Reshaping a nanobody against a putative pterin-4-alpha-carbinolamine dehydratase

The surface this nanobody covers lies mostly near the N-terminus of its target, a putative pterin-4-alpha-carbinolamine dehydratase from Rhodanobacteraceae. It takes in two helices and the proline-containing loop between them, with leucines scattered among glutamines and charged side chains.

The target sequence: MTLTELARLHCQSRHGSPPLGSLQAQELLALLPGWNLADGGRALQRRLDFPDFQRTLGFINAVGYIANQQDHHPDLQAAYGFCELTWTTHDTGGLSLNDFICAARCQALIDG

The starting nanobody: QVKLQESGGGLVQPGGSLRLSCASSVPLSDNFVLGWYRQAPGKQRELVAGIKNESRTKYADSVKGRFTISRDDAKNTVFLQMNSLTTEDTAVYYCNALLLEPDTPELYWGQGTQVTVSS

Predicted starting complex, target first:
């Protein structure tokens, strides 16, 4: 399993599902260099720095497009020169495959 | 495509032991990350134990020291040895697998096996 393969997948409803186990999340995280677990392993987080606000907003808009297509949305924090993305699946109380799919899709924007 | 089937559940007195088995319809490999979950009546399904390999296991705090997860790839089976059972362990136990293959990573669930701890 590669980052590119993960980024091709589509989010699915996770209603009623438990979160991924910690070992499962760690194996998926290994596909996403630069991403970290947060909130006791219940969230997946990445900070990105940009040279100006225009590029920061441009990235945020691209993430919004992905989130809307996948019907799965991150928490965003941003200022002039950075954006911090936090993915979690509230229905599960932690992480699901959707979080890793969306992170991989965001990483594909970063890489290329 | 992957089918998981649990067995070994049943009725047991407090202080007793049970061993749960989960058979996989396909050979287990290094691409599998396996686990046991449980769901008590009126509660959310919770992780009990997870295994990648003999050196990488994880347990819920409530079962540490009492439960042991293991895998036997020659038998395509994951086990949960449950000792010193209490009524708090009464639940349906589910086998779970994450398969990290190219193109189709997927989570698979078994149908569950009932464990009842009562006098």
């Amino acid at each position: 399993m590669t980052l590119t393969e993960l980024a091709r997948l589509h989010c699915q409803s996770r209603h009623g599902s438990p979160p991924l186990g910690s070992l499962q999340a760690q194996e998926l995280l290994a596909l996403l260099p630069g991403w970290n677990l947060a909130d006791g392993g219940r969230a997946l987080q990445r900070r990105l720095d940009f040279p100006d606000f225009q590029r920061t907003l441009g990235f945020i808009n691209a993430v919004g497009y992905i989130a809307n297509q996948q019907d799965h949305h991150p928490d965003l924090q941003a200022a002039y020169g950075f954006c911090e993305l936090t993915w979690t699946t509230h229905d599960t109380g932690g992480l699901s495959l959707n979080d890793f799919i969306c992170a991989a899709r965001c990483q594909a924007l970063i890489d290329g | 495509q992957v089918k998981l089937q649990e067995s070994g559940g049943g009725l047991v007195q407090p202080g007793g032991s049970l061993r749960l088995s989960c058979a996989s319809s396909v050979p287990l490999s290094d691409n599998f990350v396996l686990g046991w979950y449980r769901q008590a009546p009126g509660k959310q399904r919770e992780l009990v134990a997870g295994i990648k390999n003999e050196s990488r296991t994880k347990y819920a705090d409530s079962v540490k020291g009492r439960f042991t997860i293991s895998r036997d790839d020659a038998k395509n089976t994951v086990f949960l040895q449950m000792n010193s059972l209490t009524t708090e362990d009464t639940a349906v136990y589910y086998c779970n697998a994450l398969l990290l293959e190219p193109d189709t990573p997927e989570l698979y669930w078994g149908q569950g096996t009932q464990v009842t701890v009562s006098s």

Residues are numbered sequentially along each chain, not by an antibody scheme. At the start, all three of the binder's CDR loops meet the target helix running from Ser22 to Leu28. CDR3 also reaches the target's N-terminal end, while the binder's framework residues Tyr37, Arg45 and Trp109 gather around target Pro18.

Each round mutates the template, meaning the best design so far. All structures, and all verdicts on whether binding rises, falls or holds, are computed rather than measured.

Round 1. We assess N96Y, and the binder is predicted to underperform the template by a wide margin. In CDR3, Asn96 hydrogen-bonds to target Gln24. The tyrosine variant cannot be placed reliably on the target, so its contacts are unknown. A plausible reading is that the large ring does not fit where the small amide sits. The template keeps Asn96.

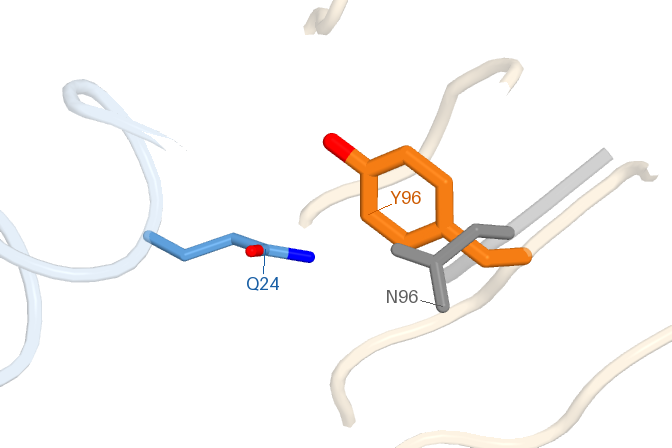
N96Y beside target Gln24, with the old side chain in gray, the new one in orange and the target in blue. Dashes in these pictures mark polar contacts in a single prediction; some don't hold up in repeat predictions, and the text doesn't count them.

Round 2. In our computational screen, L107D is predicted to leave binding essentially unchanged. The CDR3 leucine rests against target Leu20, and aspartate does too. Meanwhile, binder Tyr37 shifts its hydrogen bonds from the target backbone at Pro19 and Gly21 to Ser22 and Leu23. Position 107 apparently does not need a hydrophobic side chain, but the mutation is not adopted.

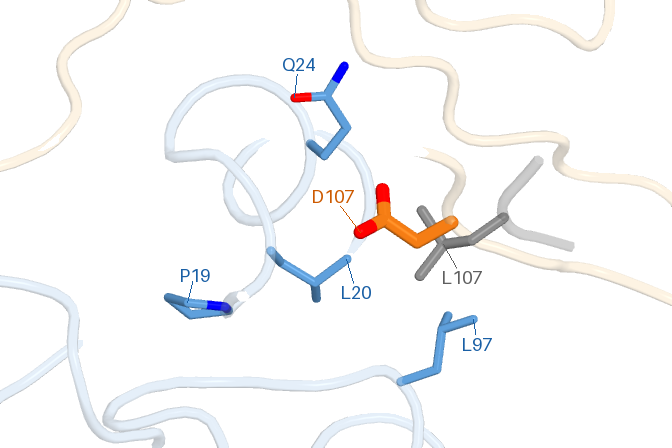
L107D with target Pro19, Leu20, Gln24 and Leu97.

Round 3. L100Y/D103E, both in CDR3, is a predicted loss for binding. Leu100 lies against target Glu27 and Leu28. Tyrosine gives up Leu28 while adding hydrogen bonds to target Met1 and Glu27. At 103, glutamate stays near the like-charged target Glu5, as aspartate does. Binder Leu47 and Pro102 also lose their packing. The new hydrogen bonds may not repay the lost nonpolar contact, though neither mutation can be blamed alone. Both are dropped.

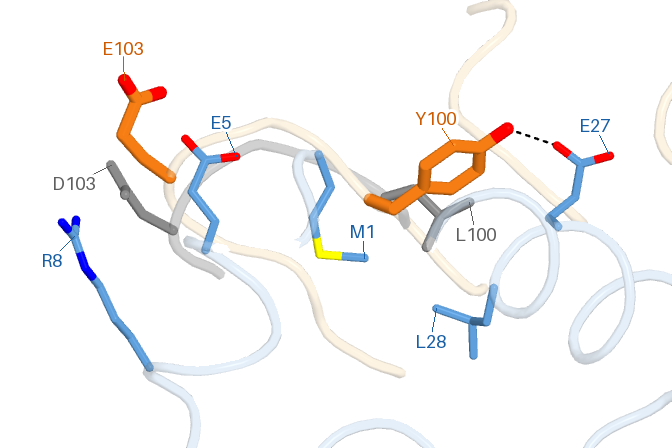
L100Y/D103E with target Met1, Glu5, Arg8, Glu27 and Leu28.

Round 4. With P105G, the binder is predicted to outperform the template. Pro105 in CDR3 sits against target Met1 and Leu9, whereas glycine only grazes them. The new contacts appear elsewhere in the loop: binder Leu100 reaches target Met1, and binder Asp103 forms a salt bridge with target Arg8. Removing the rigid proline probably lets its neighbors settle into better positions. P105G joins the template.

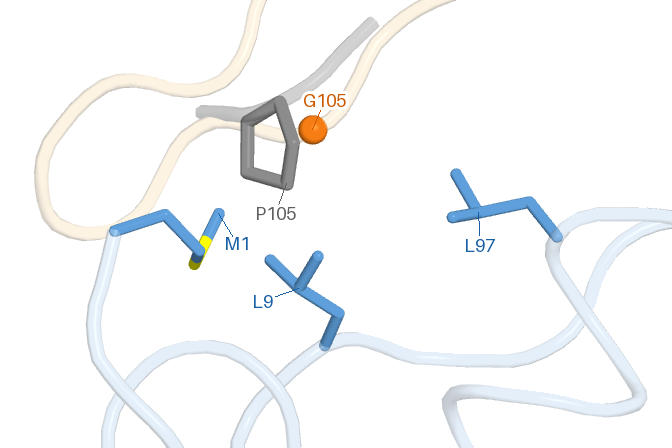
P105G with target Met1, Leu9 and Leu97.

Round 5. Our screen predicts that L98Y/E106D weakens binding severely. Within CDR3, Leu98 nestles against target Gln24 and Leu28, while Glu106 only skims target Gln12 and Leu97. The variant yields no trustworthy bound structure. Crowding by the tyrosine is the likelier cause, since position 98 is much more closely engaged, but the two mutations are not tested apart. The template stands.

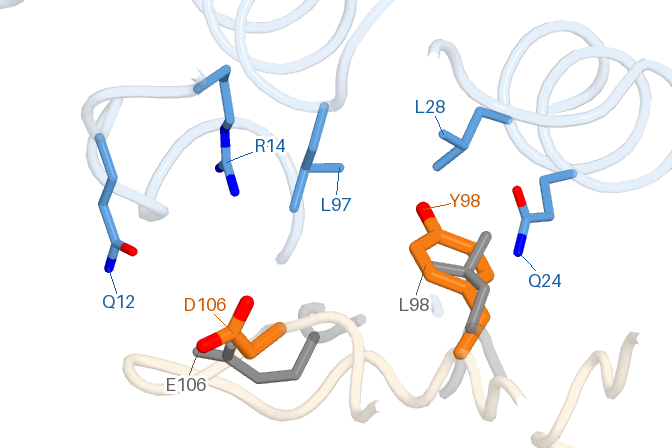
L98Y/E106D with target Gln12, Arg14, Gln24, Leu28 and Leu97.

Round 6. K58Y/T104I is a computed gain for binding. In CDR2, Lys58 contacts target Leu23, and tyrosine extends that contact to Ser22. In CDR3, position 104 only brushes target Met1 and Leu9 as either threonine or isoleucine. Broader coverage of the start of the helix could explain the gain, although a contribution from the isoleucine cannot be excluded. Both mutations carry forward.

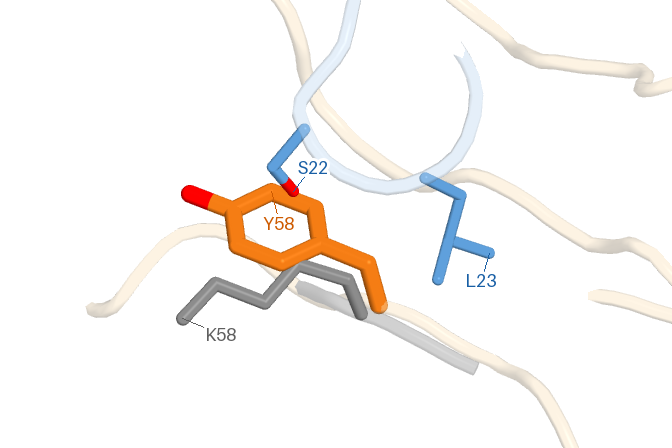
K58Y with target Ser22 and Leu23.

Round 7. We assess I51V, and the binder is expected to perform like the template. This CDR2 residue has only marginal contact with target Leu23 before and after, so trimming one methyl group seems to cost the interface little. Ile51 stays.

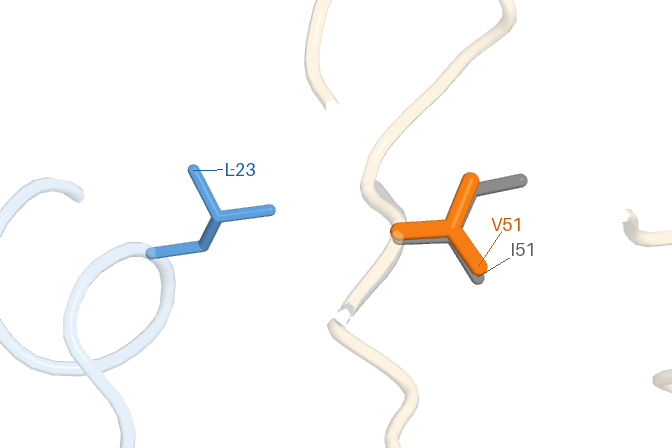
I51V with target Leu23.

Round 8. In the screen, V33N is predicted to leave binding about where it is. Val33 in CDR1 lies against target Leu23, Gln24 and Glu27. Asparagine still packs against the first two and adds hydrogen bonds to the Leu23 backbone and to Glu27. Binder Leu100 picks up contact with Glu27, but binder Arg56 loses its salt bridge to that residue. The gains and losses may simply cancel, and the template keeps valine.

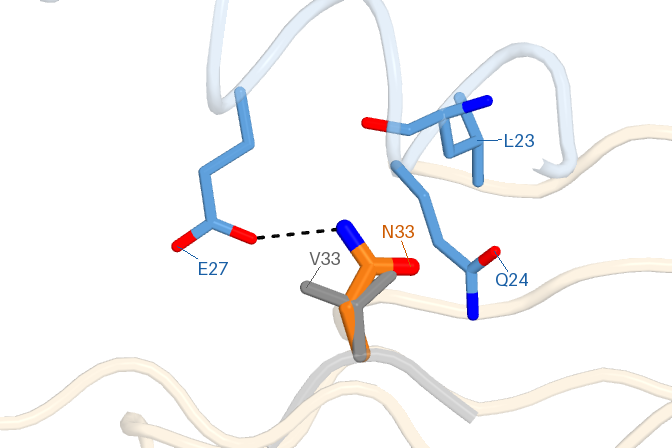
V33N with target Leu23, Gln24 and Glu27.

Round 9. E101D/D103P is a large predicted loss for binding. In CDR3, Glu101 hardly reaches target Met1, and the shorter aspartate makes no consistent contact. Proline at 103 replaces the salt bridge to target Arg8 with a faint touch on Leu9, while binder Pro102 gains contact with target Met1. Losing the charge pair and stiffening the loop could both hurt, and the change at 101 may add to the damage. Neither mutation is kept.

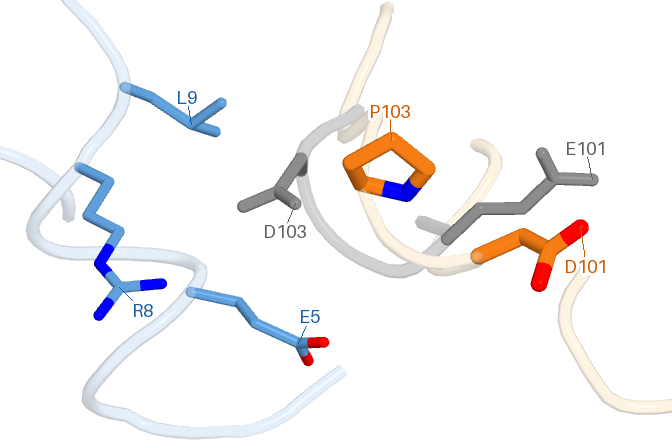
E101D/D103P with target Glu5, Arg8 and Leu9.

Round 10. With L107E, the modelled binder performs much like the template. Glutamate only glances off target Leu20, where leucine makes proper contact. Two hydrogen bonds also disappear, from the backbone of binder Val33 to target Gln24 and from binder Tyr37 to the backbone of target Pro19. As in round 2, an acidic residue is tolerated, suggesting that the leucine's packing contributes little. The template is unchanged.

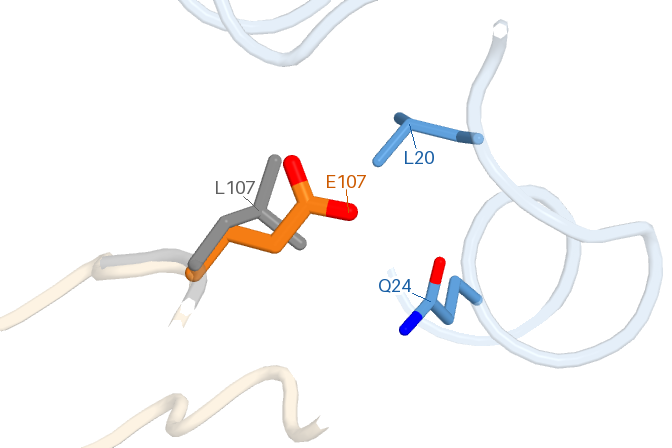
L107E with target Leu20 and Gln24.

Round 11. In our computational screen, D103T is predicted to weaken binding. Neutral threonine cannot make the aspartate's salt bridge to target Arg8 and is left with a slight touch on target Leu9. Because this mutation comes alone, it is the most direct evidence that the charge pair is worth having. Asp103 remains.

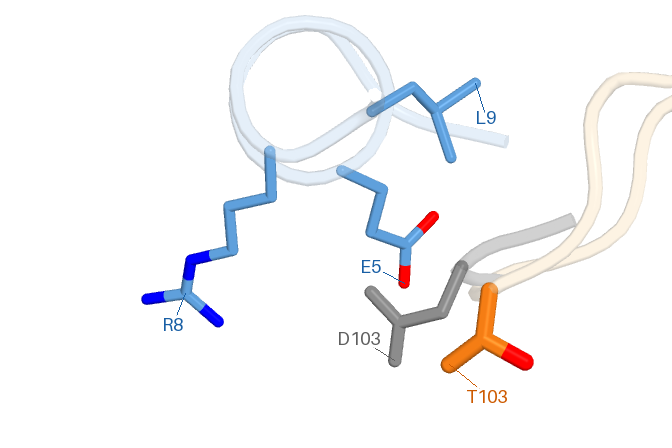
D103T with target Glu5, Arg8 and Leu9.

Round 12. Y58Q/P102K is a predicted gain for binding. Gln58 preserves the packing against target Ser22 and Leu23 and adds hydrogen bonds to both backbones and to the serine side chain. An amide suits the first turn of a helix, where backbone groups often lack partners. In CDR3, Lys102 contacts target Glu5 as the proline does, now bringing an opposite charge, though no salt bridge appears. Elsewhere, binder Tyr37 trades its hydrogen bond to target Pro19 for one to Gln24, and binder Arg56 gains contact with target Leu23. Binder Val33 loses its backbone hydrogen bond, and Leu47 its packing. The glutamine's bonds are an attractive explanation, but the credit belongs to the pair, and both enter the template.

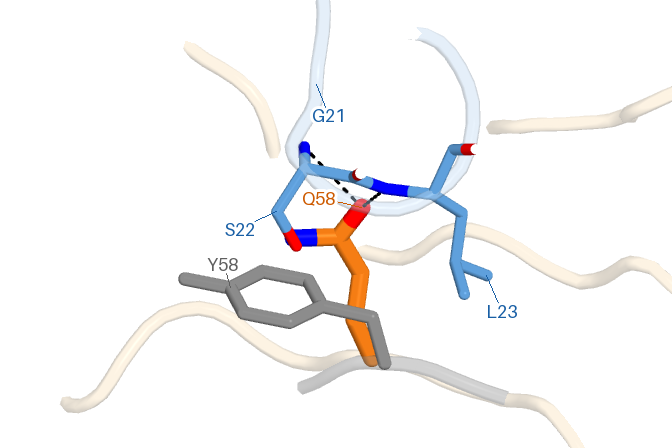
Y58Q with target Gly21, Ser22 and Leu23.

Round 13. We assess K52G/L100R, and the binder is predicted to fall far short of the template. Lys52 in CDR2 forms a salt bridge with target Glu27, and Leu100 in CDR3 lies against target Met1, Glu27 and Leu28. No dependable model of the mutant complex emerges. Glycine deletes a charge partner, while arginine puts a charge beside largely nonpolar groups, so either could be responsible. Both are discarded.

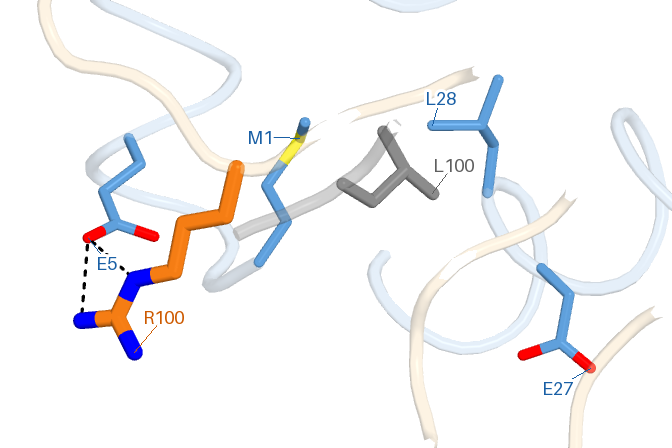
L100R with target Met1, Glu5, Glu27 and Leu28.

Round 14. The screen predicts that V33T/L98F weakens binding. Threonine in CDR1 holds on to target Leu23 but loses the valine's contacts with Gln24 and Glu27. Phenylalanine in CDR3 meets target Gln24 and Leu28, just as leucine does. Its bulk might nudge the helix away from position 33, which would fit the result with tyrosine in round 5, but the threonine could also be at fault. The template keeps Val33 and Leu98.

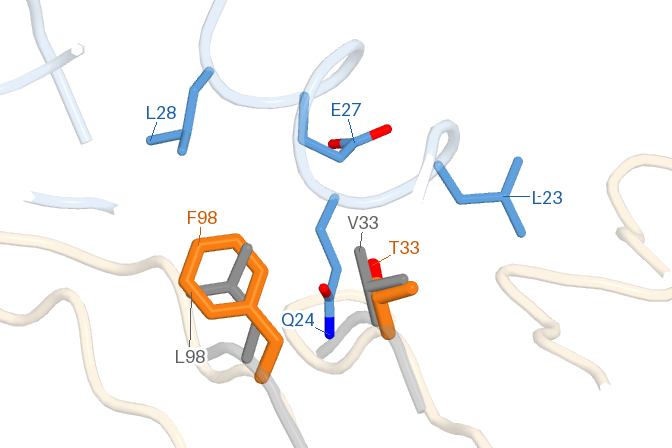
V33T/L98F with target Leu23, Gln24, Glu27 and Leu28.

Round 15. E101L/L107P is a heavy computed loss for binding. Position 101 remains at the fringe, near target Met1, and proline at 107 nearly loses touch with target Leu20. Binder Glu106 even gains a salt bridge to target Arg14, and binder Asp103 is no longer close to target Glu5. These contacts do not explain so large a drop. Since position 107 accepts both acidic residues, proline's backbone constraint is one suspect, and the loss of Glu101 is another. The pair is rejected.

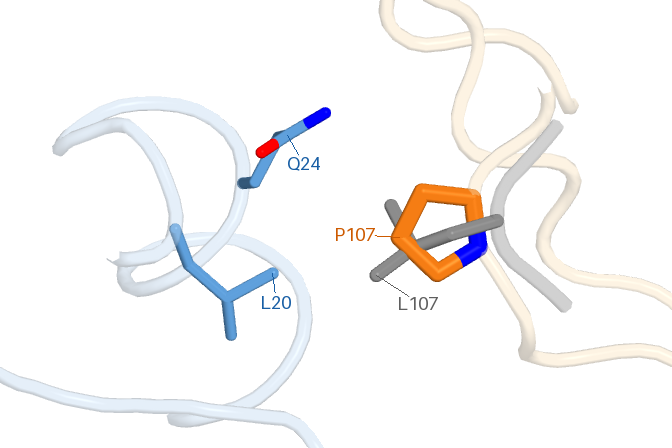
L107P with target Leu20 and Gln24.

Round 16. With K52D/G105S, the binder is predicted to underperform the template badly. Aspartate at 52 replaces the salt bridge to target Glu27 with two negative charges side by side. Binder Arg56 also loses its packing against target Leu23, and binder Gln58 its hydrogen bond to that residue's backbone. Serine at 105, like glycine, makes only light contact. Repulsion at Glu27 is the most natural explanation, though serine could also alter the shape of CDR3. Neither mutation is adopted.

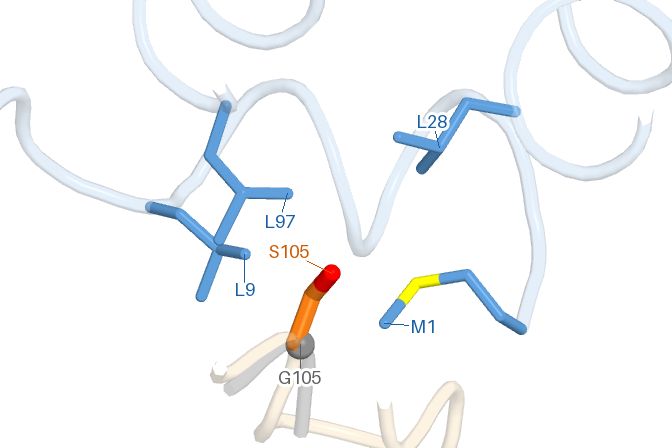
G105S with target Met1, Leu9, Leu28 and Leu97.

The best design overall is the one from round 12. It differs from the starting nanobody by K58Q/P102K/T104I/P105G and is predicted to bind far better, with a confidently modelled interface.

The final sequence: QVKLQESGGGLVQPGGSLRLSCASSVPLSDNFVLGWYRQAPGKQRELVAGIKNESRTQYADSVKGRFTISRDDAKNTVFLQMNSLTTEDTAVYYCNALLLEKDIGELYWGQGTQVTVSS

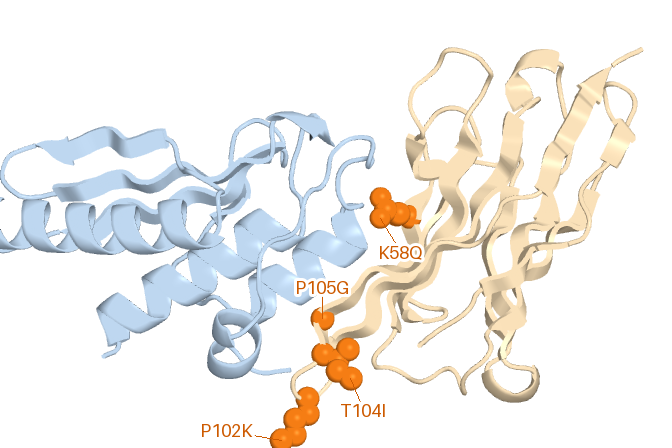
The whole final complex, with the target in pale blue, the binder in pale orange and the side chains that differ from the start as orange spheres.

So what does this target want from a binder? Along its Ser22 to Leu28 helix, the predictions favor well-matched polar groups around modest aliphatic ones. On the binder, that means positive charges at 52 and 56 facing target Glu27, a small amide at 96 for target Gln24, and leucines at 98 and 100 against target Leu28. Glutamine at 58 can hydrogen-bond to the start of the helix, and either valine or asparagine serves at 33. The binder's Tyr37, Arg45 and Trp109 cover target Pro18, though no round tests them.

At the target's N-terminal helix, the predictions favor binder Asp103 opposite target Arg8, with glycine in place of proline at 105. Binder Lys102 and Ile104 belong to the best design, but each arrives alongside a mutation at 58, so their separate worth is unknown. There is room for valine at 51 and an acidic residue at 107.

The clearest things to avoid, by these predictions, are a bulky ring at 96 and the loss of the negative charge at 103. Evidence from paired mutations also argues against removing or reversing the charge at 52, aromatic rings at 98, tyrosine or arginine at 100, and proline at 103 or 107. Both of those proline variants also replace Glu101, so it is safest left in place.